Interviewer: The target is a putative pre-16S rRNA nuclease from Bacteroidota, with this sequence: MSKYLGIDFGLKRIGLSITDKEKIFAFPLTTIEFDNAFNFFKDLFFKEEVSKVVIGYPKRLSGVDSDIESSIKIFITKFKKQFPEIEIERFDERFTSKLASKAIVSSGLGKKKRSDKSLIDKVSAAIILQDYLTYNKSNL

The starting minibinder is: QMERIRAALRELKSLYKEFLAEKSKKRKREILDRMDAVLEEQKPYPVGKVFFAVVGVLVDKLRKALQ

Predicted starting complex, target first:
């Protein structure tokens, strides 16, 4: 059984999440710097069987979010060339950063952890991926 | 520590499968309440907090959808 990978894409940092083999829950995995992403993916896909990558949309269509979307499109082109067997799907999930912050607060972590951008990014990626899993199951 | 987390995840997976199969909104809410109880038991422990927080977001969304 394969797993899915979730990505909360940013220009400097990329938040990552991964499912279990049954694709029931999405878990925060790590946050990586953009420049290290493809080396990380090479190592990850060697160790884990991943069949799909889910990437969120930017929350806006213009401004800084337009630059992010342009970078995502370039990233997808390079990704498909290097990992052609792995499916990429885009999923619209607005407000994930706010939900990530609320999840961290409700978990009882301290105030310092709540402002940790790396933690927020990987939790956001997990929320994106979890929403994707839930959407598909509710259609069944 | 890892056995506690693994057992909690196993229970949450079982409850979520139960939720998906259940037809009654009342019983679905009762299942979500049981999931919340499992999540609450994990809150005092630092290991696993982030993992269970994401499940908490899922439970909140499912509860709102049952309106």
């Amino acid at each position: 059984m394969s797993k899915y990978l979730g990505i909360d894409f940013g220009l400097k940092r990329i938040g990552l999440s991964i499912t279990d083999k049954e694709k029931i829950f999405a878990f925060p995995l790590t946050t990586i710097e953009f420049d290290n992403a493809f080396n990380f993916f090479k190592d990850l896909f060697f160790k884990e069987e991943v069949s799909k990558v889910v990437i969120g949309y930017p929350k806006r269509l213009s401004g800084v979010d337009s630059d992010i979307e342009s970078s995502i499109k370039i990233f997808i082109t390079k990704f498909k060339k290097q990992f052609p067997e792995i499916e990429i799907e885009r999923f619209d999930e607005r407000f994930t950063s706010k939900l990530a912050s609320k999840a961290i607060v409700s978990s009882g972590l301290g105030k310092k952890k709540r402002s940790d951008k790396s933690l927020i990014d990987k939790v956001s990626a997990a929320i994106i991926l979890q929403d994707y899993l839930t959407y598909n199951k509710s259609n069944l | 520590q890892m056995e506690r987390i693994r057992a909690a995840l196993r229970e949450l997976k079982s409850l979520y499968k139960e939720f998906l199969a259940e037809k009654s909104k009342k019983r679905k809410r009762e299942i979500l309440d049981r999931m919340d109880a499992v999540l609450e038991e994990q809150k005092p422990y630092p290991v696993g907090k982030v993992f269970f927080a994401v499940v908490g977001v899922l439970v909140d969304k499912l509860r709102k959808a049952l309106q």

Designer: Every structure and outcome here is a computed prediction, not a measurement.

Interviewer: Binder Leu58, in helix 3, rests against target Phe25, Gln130 and Thr134. Will the target be bound less tightly after L58P?

Designer: Yes, far less tightly in the prediction, with no reliable bound arrangement. Proline lacks the backbone hydrogen a helix needs, so it probably distorts helix 3 while also giving up leucine's packing. The starting design remains the parent, the design that changes are made on.

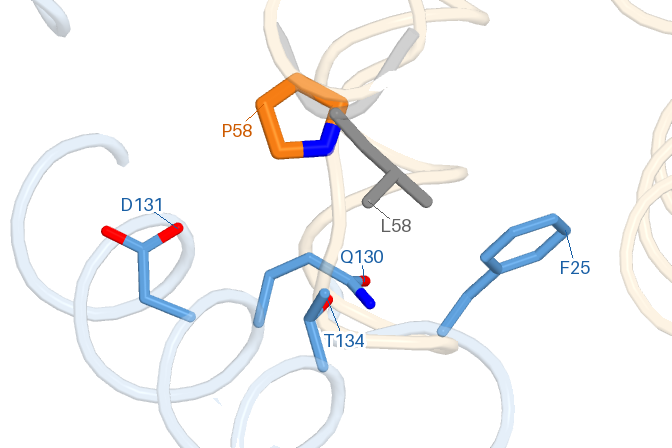
L58P is laid onto the parent's pose near target Phe25, Gln130 and Thr134, with the old side chain gray, the new one orange and target residues blue. These views use one predicted model apiece and draw its polar contacts as dashes; the discussion ignores those that don't recur across predictions.

Interviewer: In the same helix, Lys49 touches target Ser107 and Leu109, while Val50 touches target Pro28 and Leu119. Is the binder improved by K49H+V50L?

Designer: It appears so, and this variant becomes the parent. His49 hydrogen-bonds to the backbone of target Ser107 and touches Gly108, while Leu50 meets target Leu109 and Leu119. A longer aliphatic side chain plausibly suits those leucines, but neither change can be credited alone.

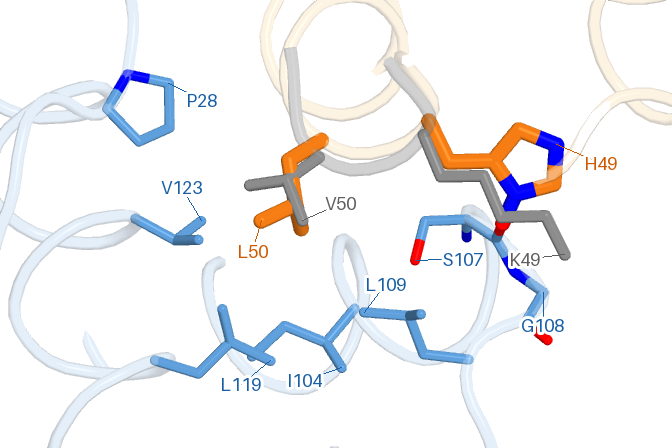
K49H+V50L is shown with target Ser107, Gly108, Leu109 and Leu119.

Interviewer: Lys43 in binder helix 2 grazes target Ser106, and Ala53 in helix 3 meets target Ala103. How would binding shift with K43S+A53M?

Designer: It is predicted to hold steady, so the parent stays. Ser43 has no lasting contact, while Met53 spreads across target Ala103, Ile104, Ser107, Leu109 and Val123. Binder Leu50 loses target Leu109, so methionine may partly be taking over surface that was already covered.

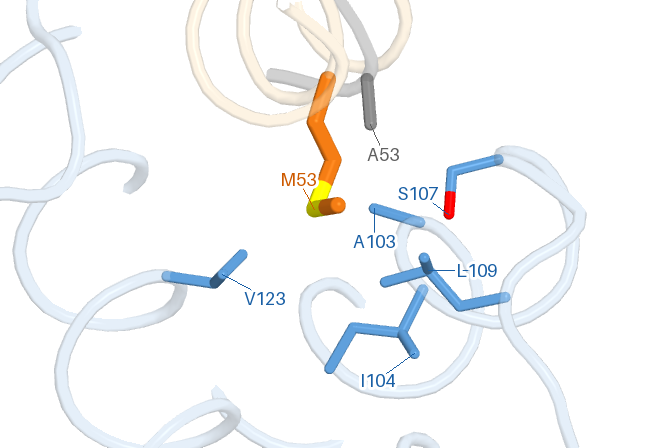
A53M is shown among target Ala103, Ile104, Ser107, Leu109 and Val123.

Interviewer: Tyr16 in binder helix 1 contacts target Ile24, Phe25 and Lys137, and Leu58 contacts target Phe25 and Gln130. Is the Y16I+L58Y variant predicted to bind more strongly?

Designer: No, it is predicted to bind far more weakly and is dropped. Ile16 keeps target Ile24 and Phe25, but both it and binder Leu20 lose target Lys137. Tyr58 keeps leucine's partners and adds target Thr134. Losing the ring at 16, crowding at 58, or both could be responsible.

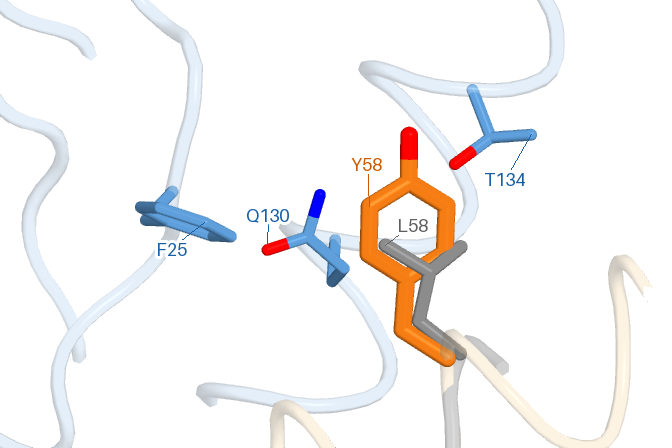
L58Y is shown beside target Phe25, Gln130 and Thr134.

Interviewer: In helix 3, Phe51 leans on target Phe27, and Val55 on target Phe25. Will the target be bound less tightly after F51I+V55M?

Designer: No, about equally tightly in the prediction, and the parent is kept. Ile51 still meets target Phe27, and Met55 reaches both rings. This patch seems to accept more than one combination of hydrophobic side chains.

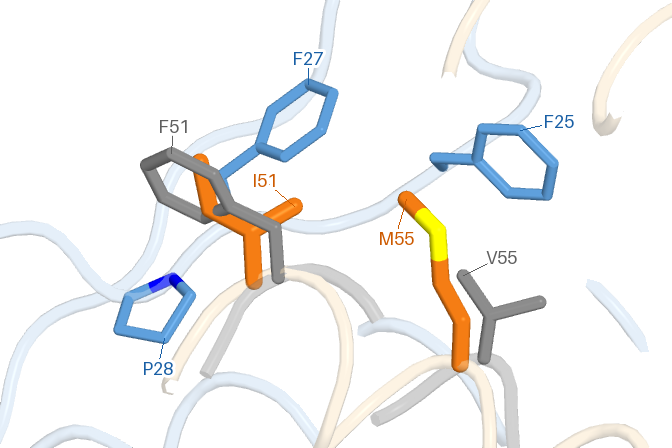
F51I+V55M is shown against target Phe25 and Phe27.

Interviewer: Binder Lys13 forms salt bridges with target Asp20 and Glu22 and lies along Ile24 and Phe25, which binder Tyr16 also touches. Is the binder improved by K13V+Y16I?

Designer: It appears not. Predicted binding worsens sharply, no dependable complex emerges, and neither change is kept. These shorter, branched residues offer neither charge nor ring, which probably undermines the hold of helix 1 on this target loop.

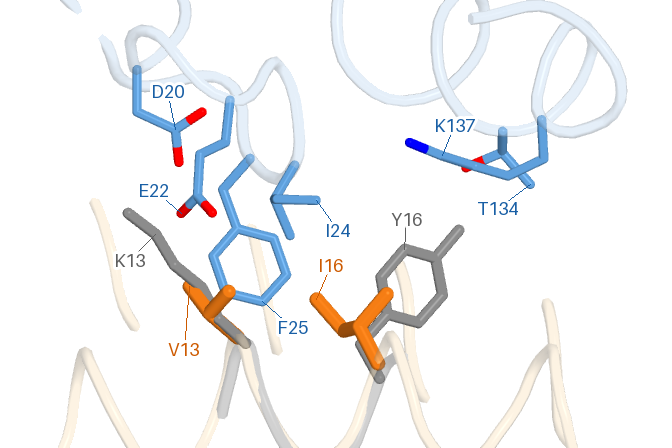
K13V+Y16I is laid onto the parent's pose near target Asp20, Glu22, Ile24 and Phe25.

Interviewer: Binder Leu50 sits against target Leu109 and Leu119. How would binding shift with L50F?

Designer: It is expected to weaken, so leucine stays. Phe50 keeps target Leu119 but trades Leu109 for Pro28. Being hydrophobic is apparently not enough here, and a flat ring may fit less well than a branched chain.

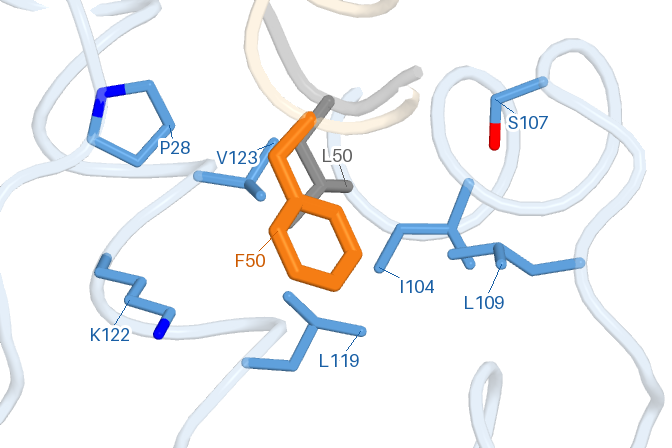
L50F is shown with target Pro28, Leu109 and Leu119.

Interviewer: Binder Ala53 meets target Ala103, and Leu58 covers target Phe25 and Gln130. Is the A53G+L58D variant predicted to bind more strongly?

Designer: No, predicted binding is far weaker, and the parent stands. The variant cannot be placed on the target with confidence. Glycine tends to loosen helices, and aspartate would put a charge against the target's Phe25 ring, so either could contribute.

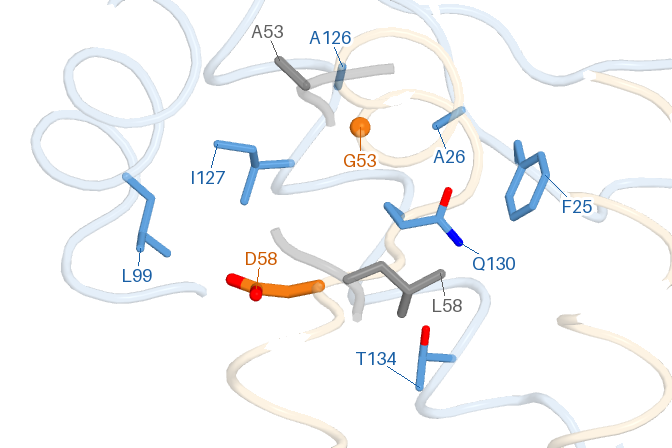
A53G+L58D is laid onto the parent's pose near target Phe25, Ile127 and Gln130.

Interviewer: Asp60 in binder helix 3 has no consistent partner on the target. Will binding be looser after D60Q?

Designer: No, it is modelled as about equally tight, and Asp60 is retained. Gln60 finds no regular partner either, which suggests the charge here matters little.

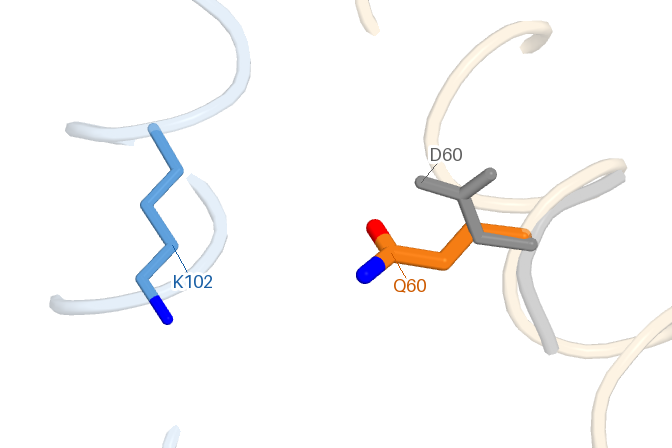
D60Q is shown with target Lys102.

Interviewer: Val54, also in helix 3, nestles against target Pro28 and Ala126. Is the binder improved by V54W?

Designer: It appears not. Computed binding is much worse, so valine stays. There is no trustworthy complex to read contacts from, but tryptophan is probably too large for the space valine fills.

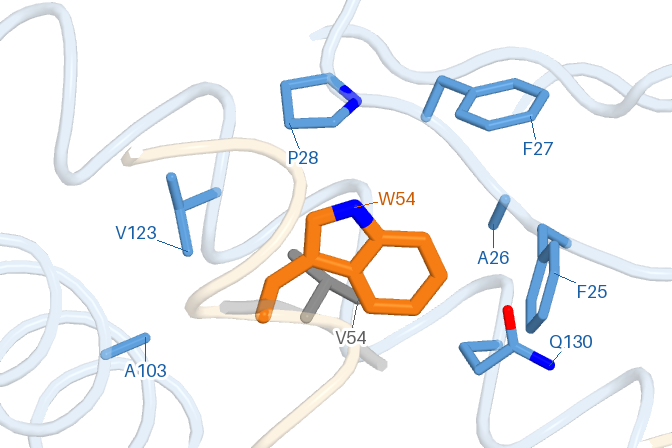
V54W is shown among target Phe25, Pro28, Val123 and Gln130.

Interviewer: With binder Lys13 bridging to target Asp20 and Glu22, and Val54 against target Pro28 and Ala126, how would binding shift with K13M+V54I?

Designer: It is predicted to weaken, and the variant is set aside. Met13 still lies on target Ile24 and Phe25 but forms no salt bridges. Ile54 keeps target Pro28 and exchanges Ala126 for Val123. The lost charge is a plausible cause, though extra bulk at 54 may also count.

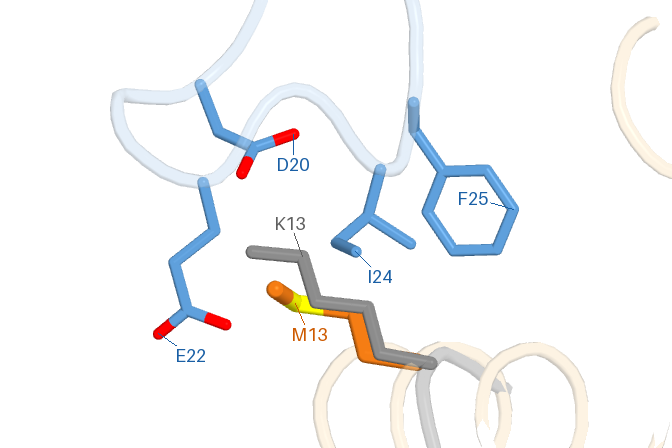
K13M is shown with target Asp20, Glu22, Ile24 and Phe25.

Interviewer: Binder Tyr16 touches target Ile24, Phe25 and Lys137, while Gly56 in helix 3 has no stable contact. Is the Y16A+G56E variant predicted to bind more strongly?

Designer: No, far more weakly by the prediction, so the parent holds. Ala16 only brushes target Ile24 and Phe25, and Glu56 gains a hydrogen bond to target Ser106. That bond probably cannot make up for the missing ring, although the two changes are not separated here.

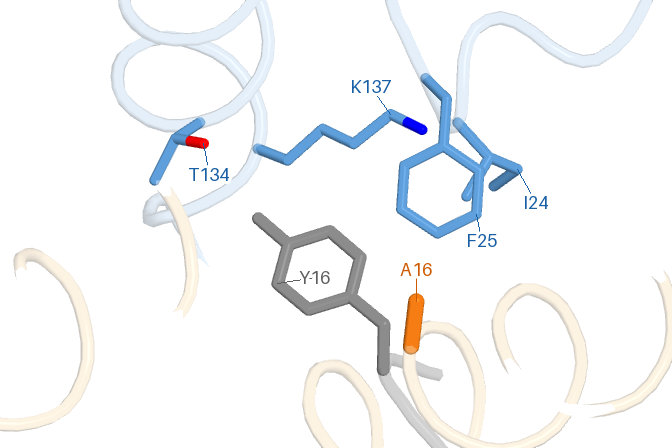
Y16A is shown beside target Ile24, Phe25 and Lys137.

Interviewer: Lys17 in binder helix 1 pairs with target Glu22 and touches Ile24, while Lys43 skims target Ser106. Will the target be bound less tightly after K17R+K43R?

Designer: No, predicted binding is about the same, and the lysines stay. Arg17 preserves the salt bridge but loses target Ile24, and Arg43 remains marginal. Either positive side chain seems able to serve target Glu22.

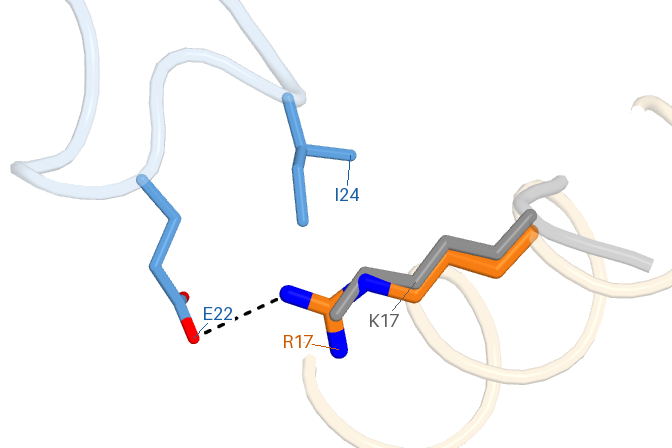
K17R is shown with target Glu22 and Ile24.

Interviewer: Binder Val54 meets target Pro28 and Ala126, and Val57, a helical turn along, meets target Ile127. Is the binder improved by V54F+V57N?

Designer: It appears not. Modelled binding falls steeply, with no credible placement on the target, and both valines stay. Phenylalanine may overfill position 54, as tryptophan seems to, while asparagine brings a polar group to a hydrophobic contact.

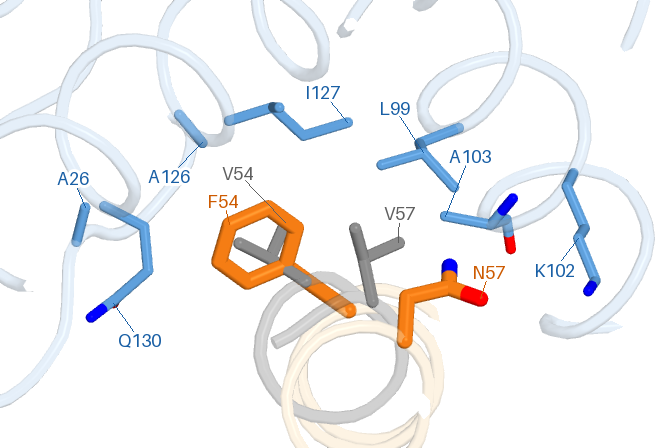
V54F+V57N is shown among target Ala103, Ala126 and Ile127.

Interviewer: Binder Lys17 has its salt bridge to target Glu22, and Leu50 its contacts with target Leu109 and Leu119. How would binding shift with K17H+L50N?

Designer: It is expected to weaken greatly, so the parent is unchanged. His17 touches target Ile24 without the salt bridge, and Asn50 retains only target Leu119. Both the lost ion pair and a polar amide among leucines are likely costs.

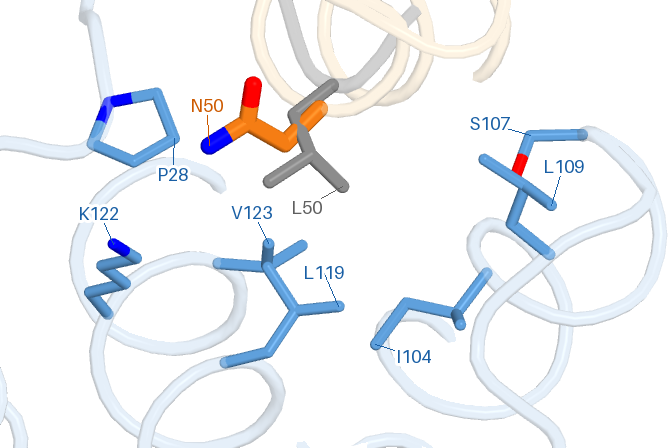
L50N is shown with target Pro28, Leu109 and Leu119.

Interviewer: Binder Tyr16 lies against target Ile24, Phe25 and Lys137. Is the Y16F variant predicted to bind more strongly?

Designer: No, its predicted binding is comparable, and tyrosine is kept. Phe16 holds target Ile24 and Phe25 while losing Lys137, so the hydroxyl and that contact look dispensable in this parent. The ring may be what the isoleucine and alanine variants lack, though each of those carries another change.

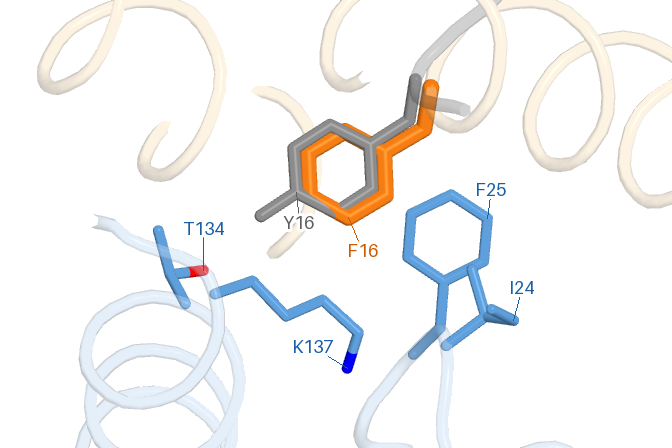
Y16F is shown beside target Ile24, Phe25 and Lys137.

Interviewer: Leu9 in binder helix 1 presses on target Phe27. Will the target be bound less tightly after L9V?

Designer: No, more tightly according to the prediction, and this becomes the parent. Val9 only grazes target Phe25 and Phe27. Meanwhile, binder Phe51 gains target Phe25, and Leu50 trades target Leu109 for Pro28. A smaller residue may let its neighbours settle, but the contacts do not clearly explain the gain.

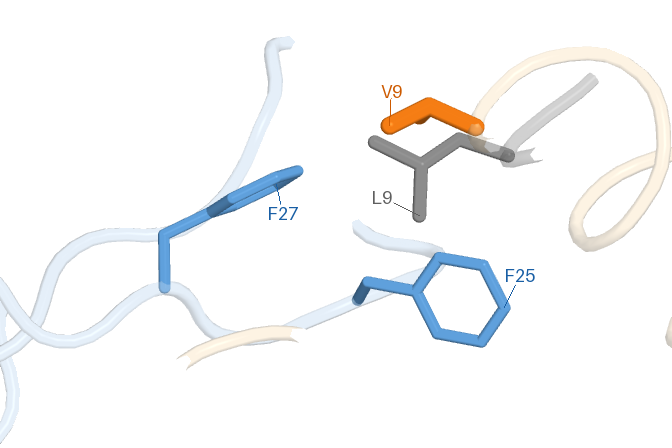
L9V is shown with target Phe25 and Phe27.

Interviewer: Ile5 in binder helix 1 makes no sustained contact, and His49 now touches target Ser107 and Leu109. Is the binder improved by I5Y+H49K?

Designer: It appears so in the prediction, and both changes are kept. Tyr5 lightly touches target Phe27. Lys49 hydrogen-bonds to the backbone of target Ser107 and rests on Leu109, and binder Tyr16 gains a hydrogen bond to target Thr134. These bonds may help, but the share of each change is unknown.

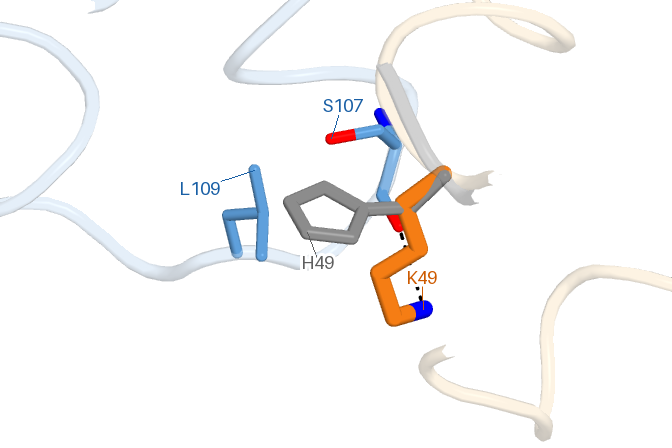
H49K is shown with target Ser107 and Leu109.

Interviewer: Which design ranks best overall?

Designer: That variant, which is predicted to bind far better than the start. With position 49 back to lysine, its net changes are I5Y+L9V+V50L, giving: QMERYRAAVRELKSLYKEFLAEKSKKRKREILDRMDAVLEEQKPYPVGKLFFAVVGVLVDKLRKALQ

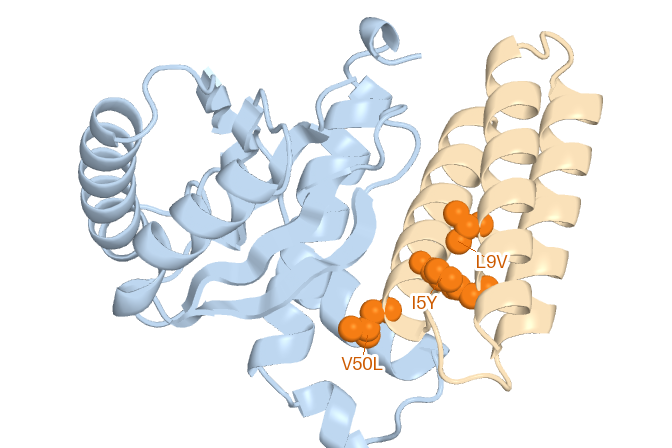
The whole final complex shows the target in pale blue and the binder in pale orange, with side chains that differ from the start as orange spheres.

Interviewer: What does this target want from a binder?

Designer: The predictions favor hydrophobic cover of target Phe25 and Phe27 from helices 1 and 3, supplied by binder Val9, Leu12, Tyr16, Phe51, Val55 and Leu58. They point to an aromatic ring at 16, valine over leucine at 9, leucine at 50 and a compact valine at 54.

Around that core, they favor positive charges: binder Lys13 and Lys17 facing the target's Asp20 and Glu22 loop. Binder Lys61 also pairs with target Glu93 and Asp131, though no variant tests it. At 49, either lysine or histidine can reach the backbone of target Ser107.

They disfavor proline at 58 and large rings at 50 or 54. Less certainly, because the changes come in pairs, they also count against aspartate or tyrosine at 58, asparagine at 50 or 57, and losing the charge at 13 or 17. Extra contacts, like those of Met53, do not guarantee better predicted binding.